Designing a minibinder against the flagellar protein FliS

The target is FliS from Ferrimicrobium: MPSGRDSYKANAVGTASPAVRLVMVIDQLDASLARAQRGYEQNDLYEIHCSLMNAQAIVALLRDSLQLDIWDAAADIYRLYEFALDRLVRSNLNKDRTLLEEAQEVLLPLMDAWRKAAKMVSTDDLASLNS

The starting binder is: MEDILEELLGMSREERAEFLEEAYREIREAMERALERLPEDNPKAEEIRELYRALFEGGEEMSDEEFAEFLREALR

Modelled complex:
Amino acid sequence: MPSGRDSYKANAVGTASPAVRLVMVIDQLDASLARAQRGYEQNDLYEIHCSLMNAQAIVALLRDSLQLDIWDAAADIYRLYEFALDRLVRSNLNKDRTLLEEAQEVLLPLMDAWRKAAKMVSTDDLASLNS
Amino acid sequence: MEDILEELLGMSREERAEFLEEAYREIREAMERALERLPEDNPKAEEIRELYRALFEGGEEMSDEEFAEFLREALR
Repeated sequence: MPSGRDSYKANAVGTASPAVRLVMVIDQLDASLARAQRGYEQNDLYEIHCSLMNAQAIVALLRDSLQLDIWDAAADIYRLYEFALDRLVRSNLNKDRTLLEEAQEVLLPLMDAWRKAAKMVSTDDLASLNS
Repeated sequence: MEDILEELLGMSREERAEFLEEAYREIREAMERALERLPEDNPKAEEIRELYRALFEGGEEMSDEEFAEFLREALR
């Protein structure tokens, strides 16, 4: 339910650091995937379609933002996003929940890894260990 | 409104790529600085090292399923 928290979040996005922006994108992907699962549970084809289209757009952004020539793992993560994107597209086309779950199996660990990594930028944990 | 999806849909491919490039760089550099400064026997340094390896060093010889499992291990 939107209320004062929605207003507070909007302000945070406007001044958010680059790392926090990544977390916000990832949270939107997580929400879209959860919405797709609910669509399947309810046999609601419109919800499945809309949520998977959103998830596809977000995964494509995450993939397209990778710098393949800058760090070695970028190519591996790129292929993981390509795999997930293919599964999301096919899940929507075939209305096949198993394909959504295959995409989630690779996306969820990656999303959690980025959240954890982004936390290291926005906290003092790293600095406190060295002083 | 927190509608990142509307922003994404309105961006060109180049704008989308740039949107998160700074985030990846910021995270990578922060983790690298931490690994240079933390004592090697610090439990948090090992956690950061595993995550950094998973996100930034990886190996081209892993299948998609092997890579996903590697990430799950790094998160435990």

All structures and changes in binding described here are computed predictions, and none has been checked by experiment.

1. The starting binder is the first incumbent, the design to beat. The swap L8F replaces its Leu8, which rests against target Ile58 and Leu61 from helix 1. Predicted binding is essentially unchanged, so the incumbent stays. The ring keeps Leu61 and trades Ile58 for Val25, apparently exchanging one hydrophobic contact for an equivalent one.

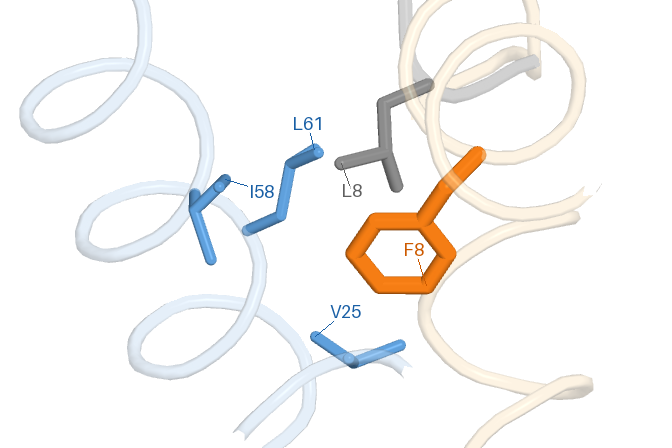
L8F beside target Val25, Ile58 and Leu61, with the old side chain gray, the new one orange and target residues blue. Dashes in these pictures mark polar contacts in a single prediction; only those that persist from model to model count as bonds in the text.

2. This design combines L20Y and L55A. Binder Leu20, in helix 2, touches target Leu22, Val25, Leu61 and Ser65. Binder Leu55, in helix 3, meets target Ala113 and Trp114 and makes a backbone hydrogen bond to Trp71. The pair underperforms badly in silico and is dropped. No reliable bound arrangement emerges. Burying a hydroxyl or opening a hydrophobic cavity could be responsible, but the swaps cannot be separated.

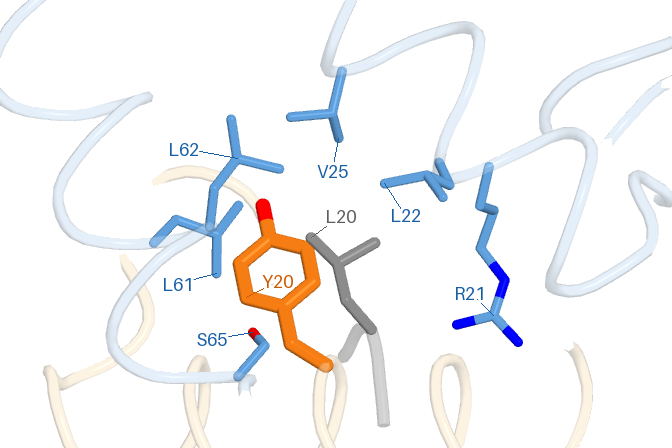
L20Y overlaid on the incumbent's pose, near target Leu22, Val25, Leu61 and Ser65.

3. L55Y and L71F enlarge two binder leucines: Leu55, beside target Ala113 and Trp114, and Leu71 in helix 4, against target Pro109 and Leu110. They are predicted to impair binding severely and are discarded. The model cannot place this binder with confidence. Crowding by either ring is a plausible cause.

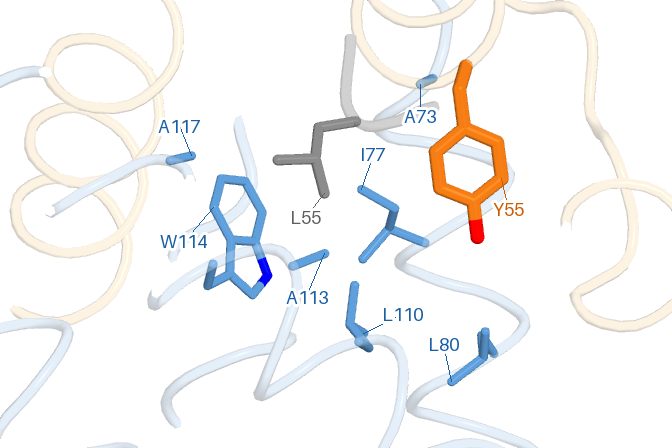
L55Y overlaid on the incumbent's pose, near target Ile77, Leu110, Ala113 and Trp114.

4. L20N makes the binder's contact with target Leu22, Val25, Leu61 and Ser65 polar, while D64R reverses a helix 4 charge that only grazes target Arg79, Leu80, Phe83 and Val106. The design performs on a par in silico, and the incumbent stays. Asn20 hydrogen-bonds to target Ser65 and the Leu61 backbone, and Arg64 lies against target Phe83. These gains may offset the lost hydrophobic contacts.

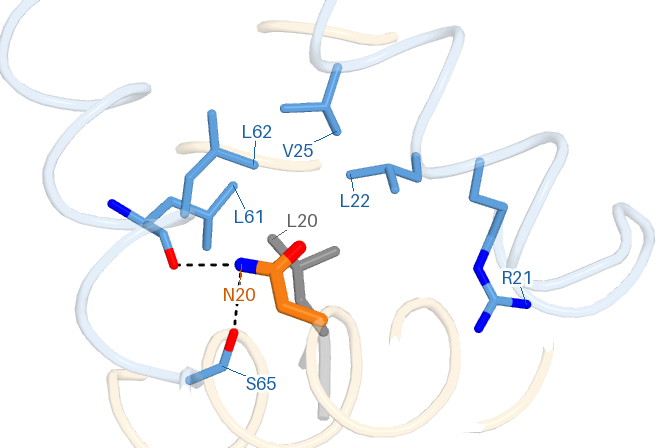
L20N with target Leu22, Val25, Leu61 and Ser65.

5. E57L removes a charge from binder helix 3, where Glu57 brushes target Asp72 and Ala73. It is expected neither to help nor to hurt, and is not kept. Leucine stays equally peripheral, probably with little surface to bury.

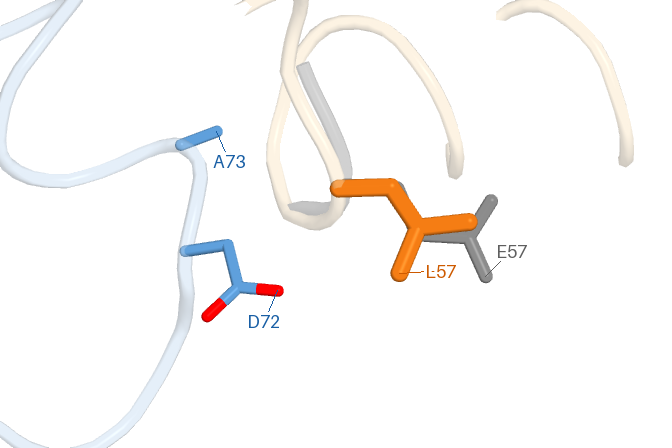
E57L near target Asp72 and Ala73.

6. E21Q neutralizes binder Glu21, which touches target Gln67, and A68V enlarges binder Ala68, which touches target Val106. The modelled interface improves, and the design becomes the incumbent with both swaps. Gln21 adds contact with target Ser65, and Val68 reaches target Leu80. Valine may fill spare hydrophobic space, though the credit could belong to either swap.

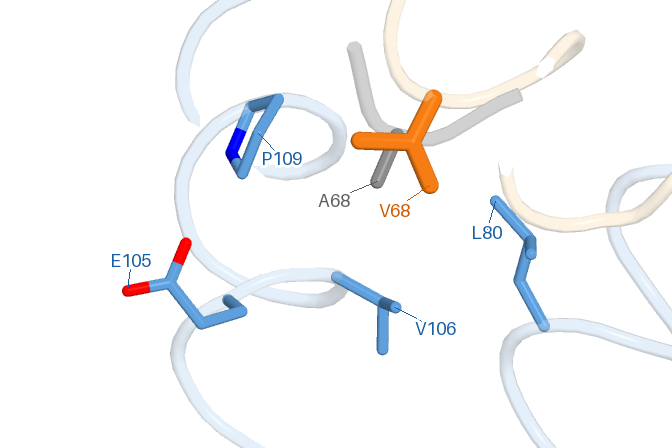
A68V with target Leu80, Glu105, Val106 and Pro109.

7. L5I reshapes binder Leu5, which lies against target Gln28 and Ile58 in the incumbent. Predicted binding holds level, and leucine stays. Isoleucine keeps Ile58 and meets Asn54 in place of Gln28, suggesting that either branching pattern fits.

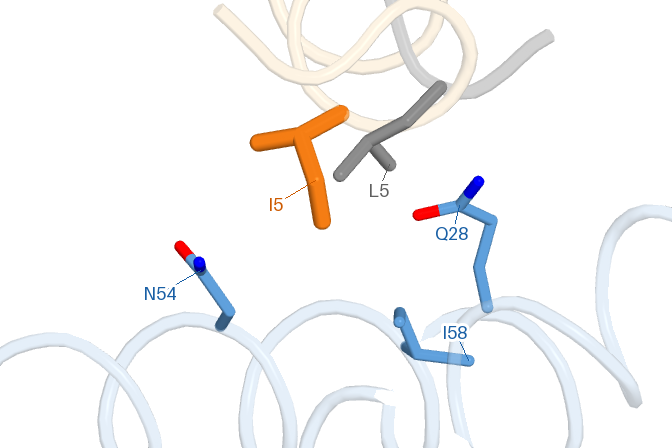
L5I with target Gln28, Asn54 and Ile58.

8. E2S shortens binder Glu2, which skims target Gln28 from the start of the chain. The swap is neutral in silico and is left behind. Serine is just as loosely engaged, so this position probably contributes little.

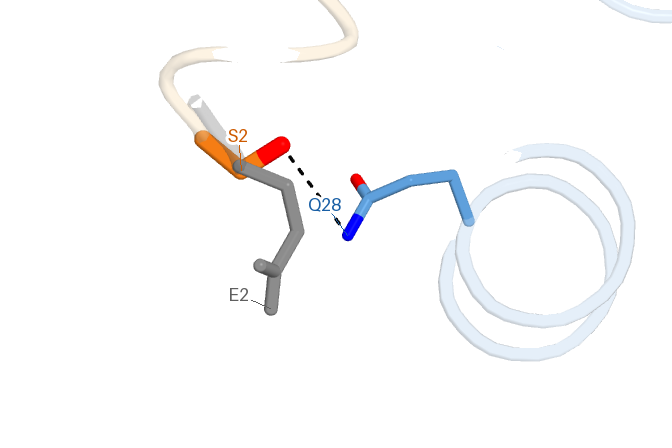
E2S near target Gln28.

9. L51W puts a large ring in helix 3, where binder Leu51 nestles against target Ala113, Lys116, Ala117 and Met120. It is predicted to diminish binding and is rejected. Tryptophan loses Ala117, and binder Leu75 loses target Lys116. The ring seems too bulky to settle against the alanines.

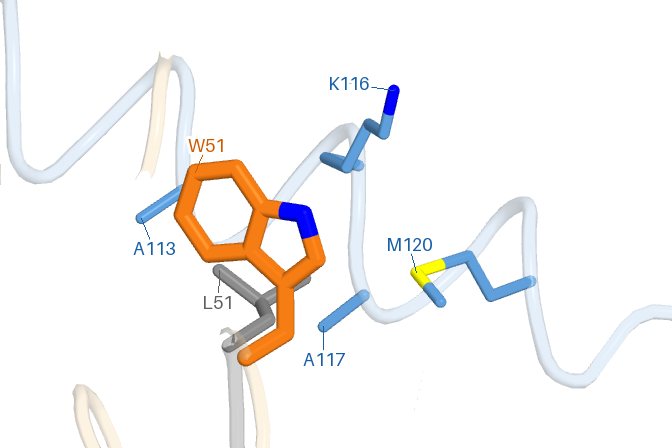
L51W with target Ala113, Lys116, Ala117 and Met120.

10. I4Y replaces binder Ile4, which contacts target Met24 and Gln28 from helix 1. The design ties with the incumbent in silico and is not adopted. Tyrosine retains only Met24, so its extra bulk appears to be tolerated without finding anything useful.

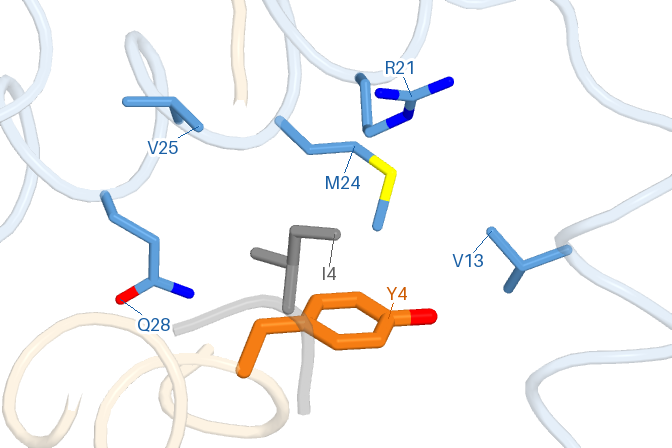
I4Y with target Val13, Met24, Val25 and Gln28.

11. L75A trims the end of helix 4, where binder Leu75 touches target Pro109, Asp112, Ala113 and Lys116 and makes a backbone hydrogen bond to that lysine. The swap is predicted to boost binding and joins the incumbent. Alanine keeps Asp112 and Ala113, binder Ala74 takes over the bond to Lys116, and binder Val68 gains target Pro109. A smaller side chain may let the helix seat more comfortably.

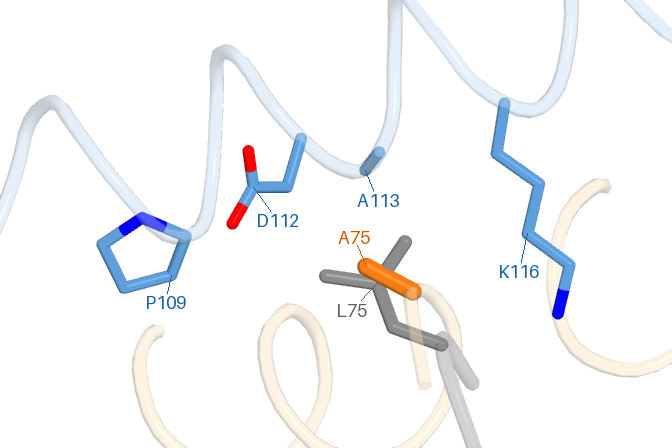
L75A with target Pro109, Asp112, Ala113 and Lys116.

12. L20F replaces binder Leu20, now surrounded by target Leu22, Leu61, Leu62 and Ser65. This design outperforms the incumbent in silico and succeeds it. Phenylalanine keeps Leu22, Leu62 and Ser65, while binder Ala23 gains target Leu22. The ring probably fits this leucine-rich patch well. Hydrophobicity is not essential, given the asparagine in design 4, and the collapse of design 2 may reflect tyrosine's hydroxyl or the accompanying L55A.

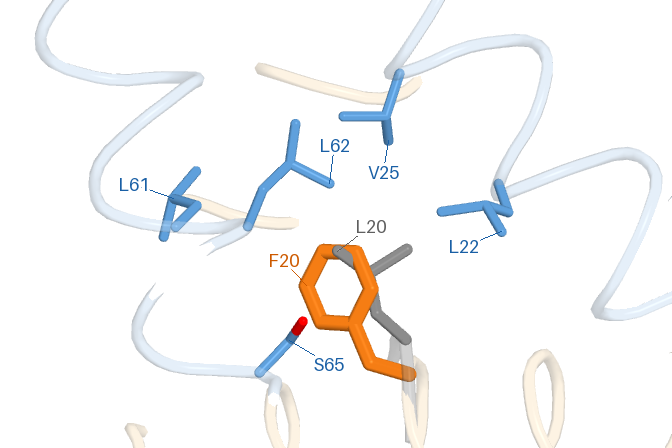
L20F with target Leu22, Leu61, Leu62 and Ser65.

13. L51N and L71A alter binder Leu51, against target Ala113, Lys116 and Ala117, and binder Leu71, against target Leu110. The modelled interface deteriorates sharply, and both leucines stay. Asn51 holds only Ala113, with a hydrogen bond to its backbone, and Ala71 leaves Leu110 for Phe83. Lost hydrophobic burial is the likely cost, although its division between the swaps is unknown.

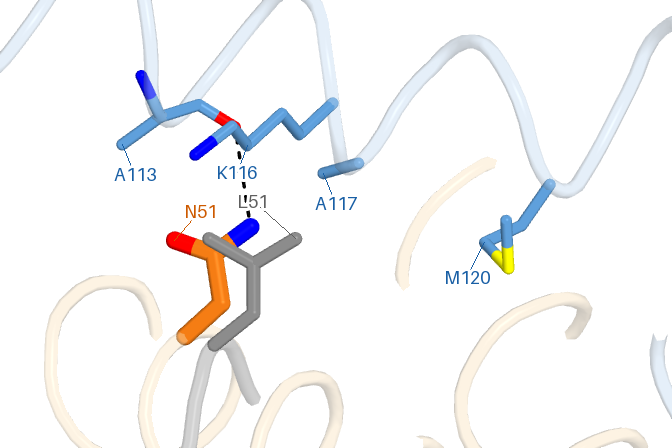
L51N with target Ala113, Lys116, Ala117 and Met120.

14. A75K puts a long, positive side chain where binder Ala75 meets target Asp112 and Ala113. It is expected to hurt greatly, and alanine is retained. Lysine forms a salt bridge with Asp112 but loses Ala113, and the backbone hydrogen bonds from binder Ala74 to target Lys116 and binder Gly59 to target Asp76 disappear. Since alanine also beats leucine here, small size seems to matter more than charge pairing.

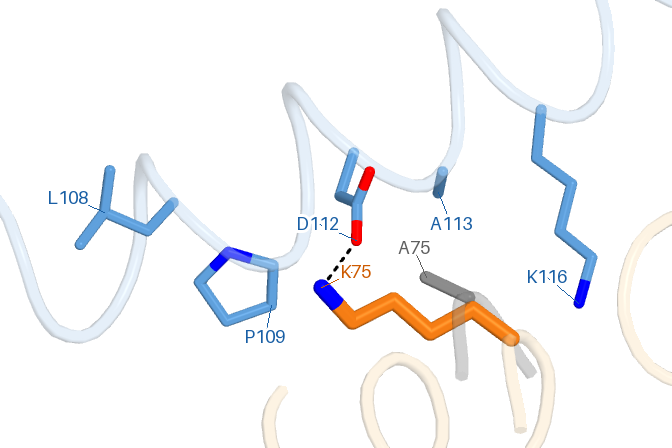
A75K with target Pro109, Asp112, Ala113 and Lys116.

15. L5K and F67R charge two hydrophobic positions. Binder Leu5 touches target Asn54 and Ile58, with a backbone hydrogen bond to Gln28, and binder Phe67 lies on target Asp76, Ile77 and Leu80 from helix 4. The design underperforms in silico and is set aside. Lys5 loses Ile58 and scarcely engages the target, while Arg67 gains a salt bridge with Asp76 but loses Ile77. The bridge apparently cannot repay the lost nonpolar contact, though either swap could dominate.

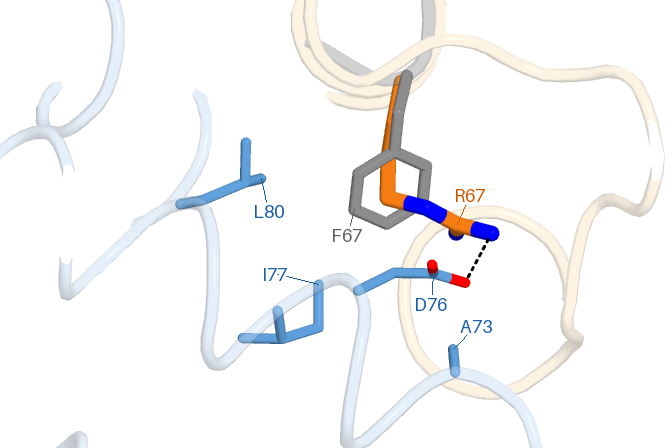
F67R with target Ala73, Asp76, Ile77 and Leu80.

16. D3E lengthens binder Asp3, which grazes target Gln28. E26K reverses the charge of binder Glu26, which touches target Pro18 and Val121 and hydrogen-bonds to the Ala19 backbone. Predicted binding is about the same, and neither swap is kept. Glu3 has no lasting contact, and Lys26 merely brushes Val121. The contacts do not clearly explain why these losses cost so little.

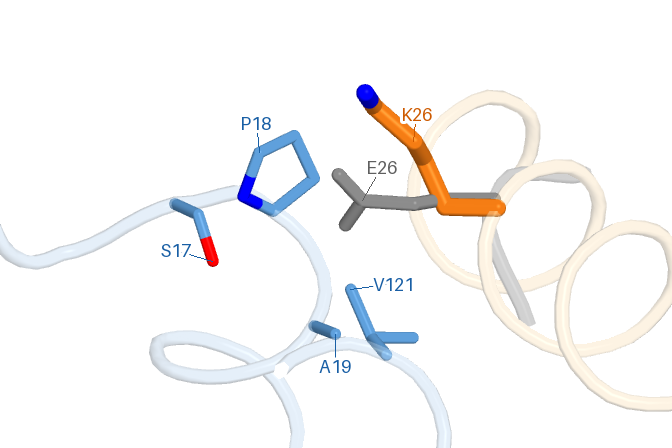
E26K with target Ser17, Pro18, Ala19 and Val121.

17. Y24S removes the ring of binder Tyr24, which spans target Leu22, Ser65, Trp71 and Trp114 from helix 2 and hydrogen-bonds to Ser65. The swap is predicted to impair binding, so tyrosine stays. Serine still touches the tryptophans but loses Leu22 and Ser65. Its hydroxyl presumably cannot substitute without the ring's reach and surface.

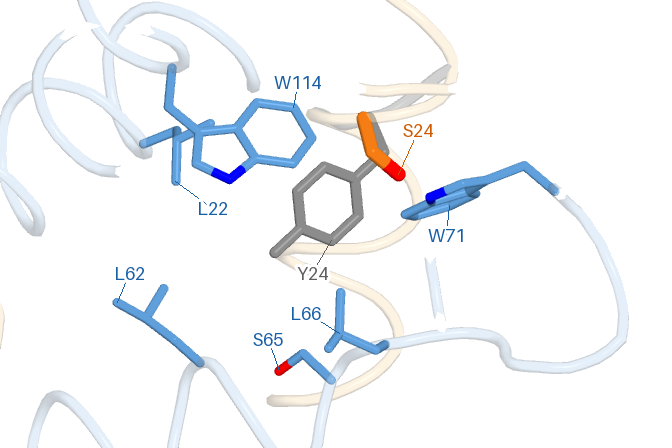
Y24S with target Leu22, Ser65, Trp71 and Trp114.

18. R13G strips the side chain from binder Arg13, a helix 2 residue with no persistent target contact in the incumbent. The modelled interface is no better or worse, and arginine stays. Glycine makes no steady contact either, suggesting that the position is dispensable for binding.

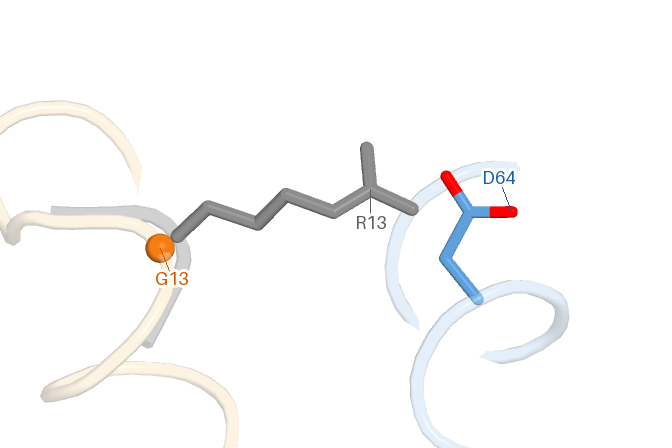
R13G near target Asp64.

The best design overall is design 12, carrying L20F, E21Q, A68V and L75A. It far outperforms the starting binder in silico, and its interface is predicted with confidence.

Its sequence is: MEDILEELLGMSREERAEFFQEAYREIREAMERALERLPEDNPKAEEIRELYRALFEGGEEMSDEEFVEFLREAAR

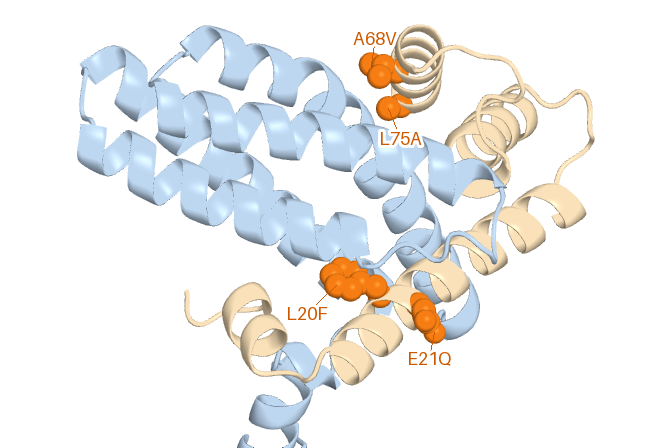
The final complex, with the target pale blue, the binder pale orange and the side chains that differ from the start as orange spheres.

For FliS, the predictions favor a largely hydrophobic surface with side chains sized to each site. They favor aromatics in binder helix 2: phenylalanine at 20 against target Leu22 and Leu62, and tyrosine at 24 reaching target Ser65, Trp71 and Trp114. Binder position 51 suits leucine against target Ala113 and Ala117, and position 75 suits alanine beside target Asp112 and Ala113.

Evidence from paired swaps is less direct. It supports the binder keeping Leu55 by target Trp114, Leu71 by target Leu110, Phe67 by target Ile77 and a branched hydrophobic residue at 5 by target Ile58, and adopting Gln21 together with Val68. The swaps at binder positions 2, 3, 4, 8, 13, 26, 57 and 64 make little predicted difference.

The predictions argue against a bulky ring at binder position 51, a long side chain at 75 and a small one at 24, and against giving up a close nonpolar fit to gain a salt bridge.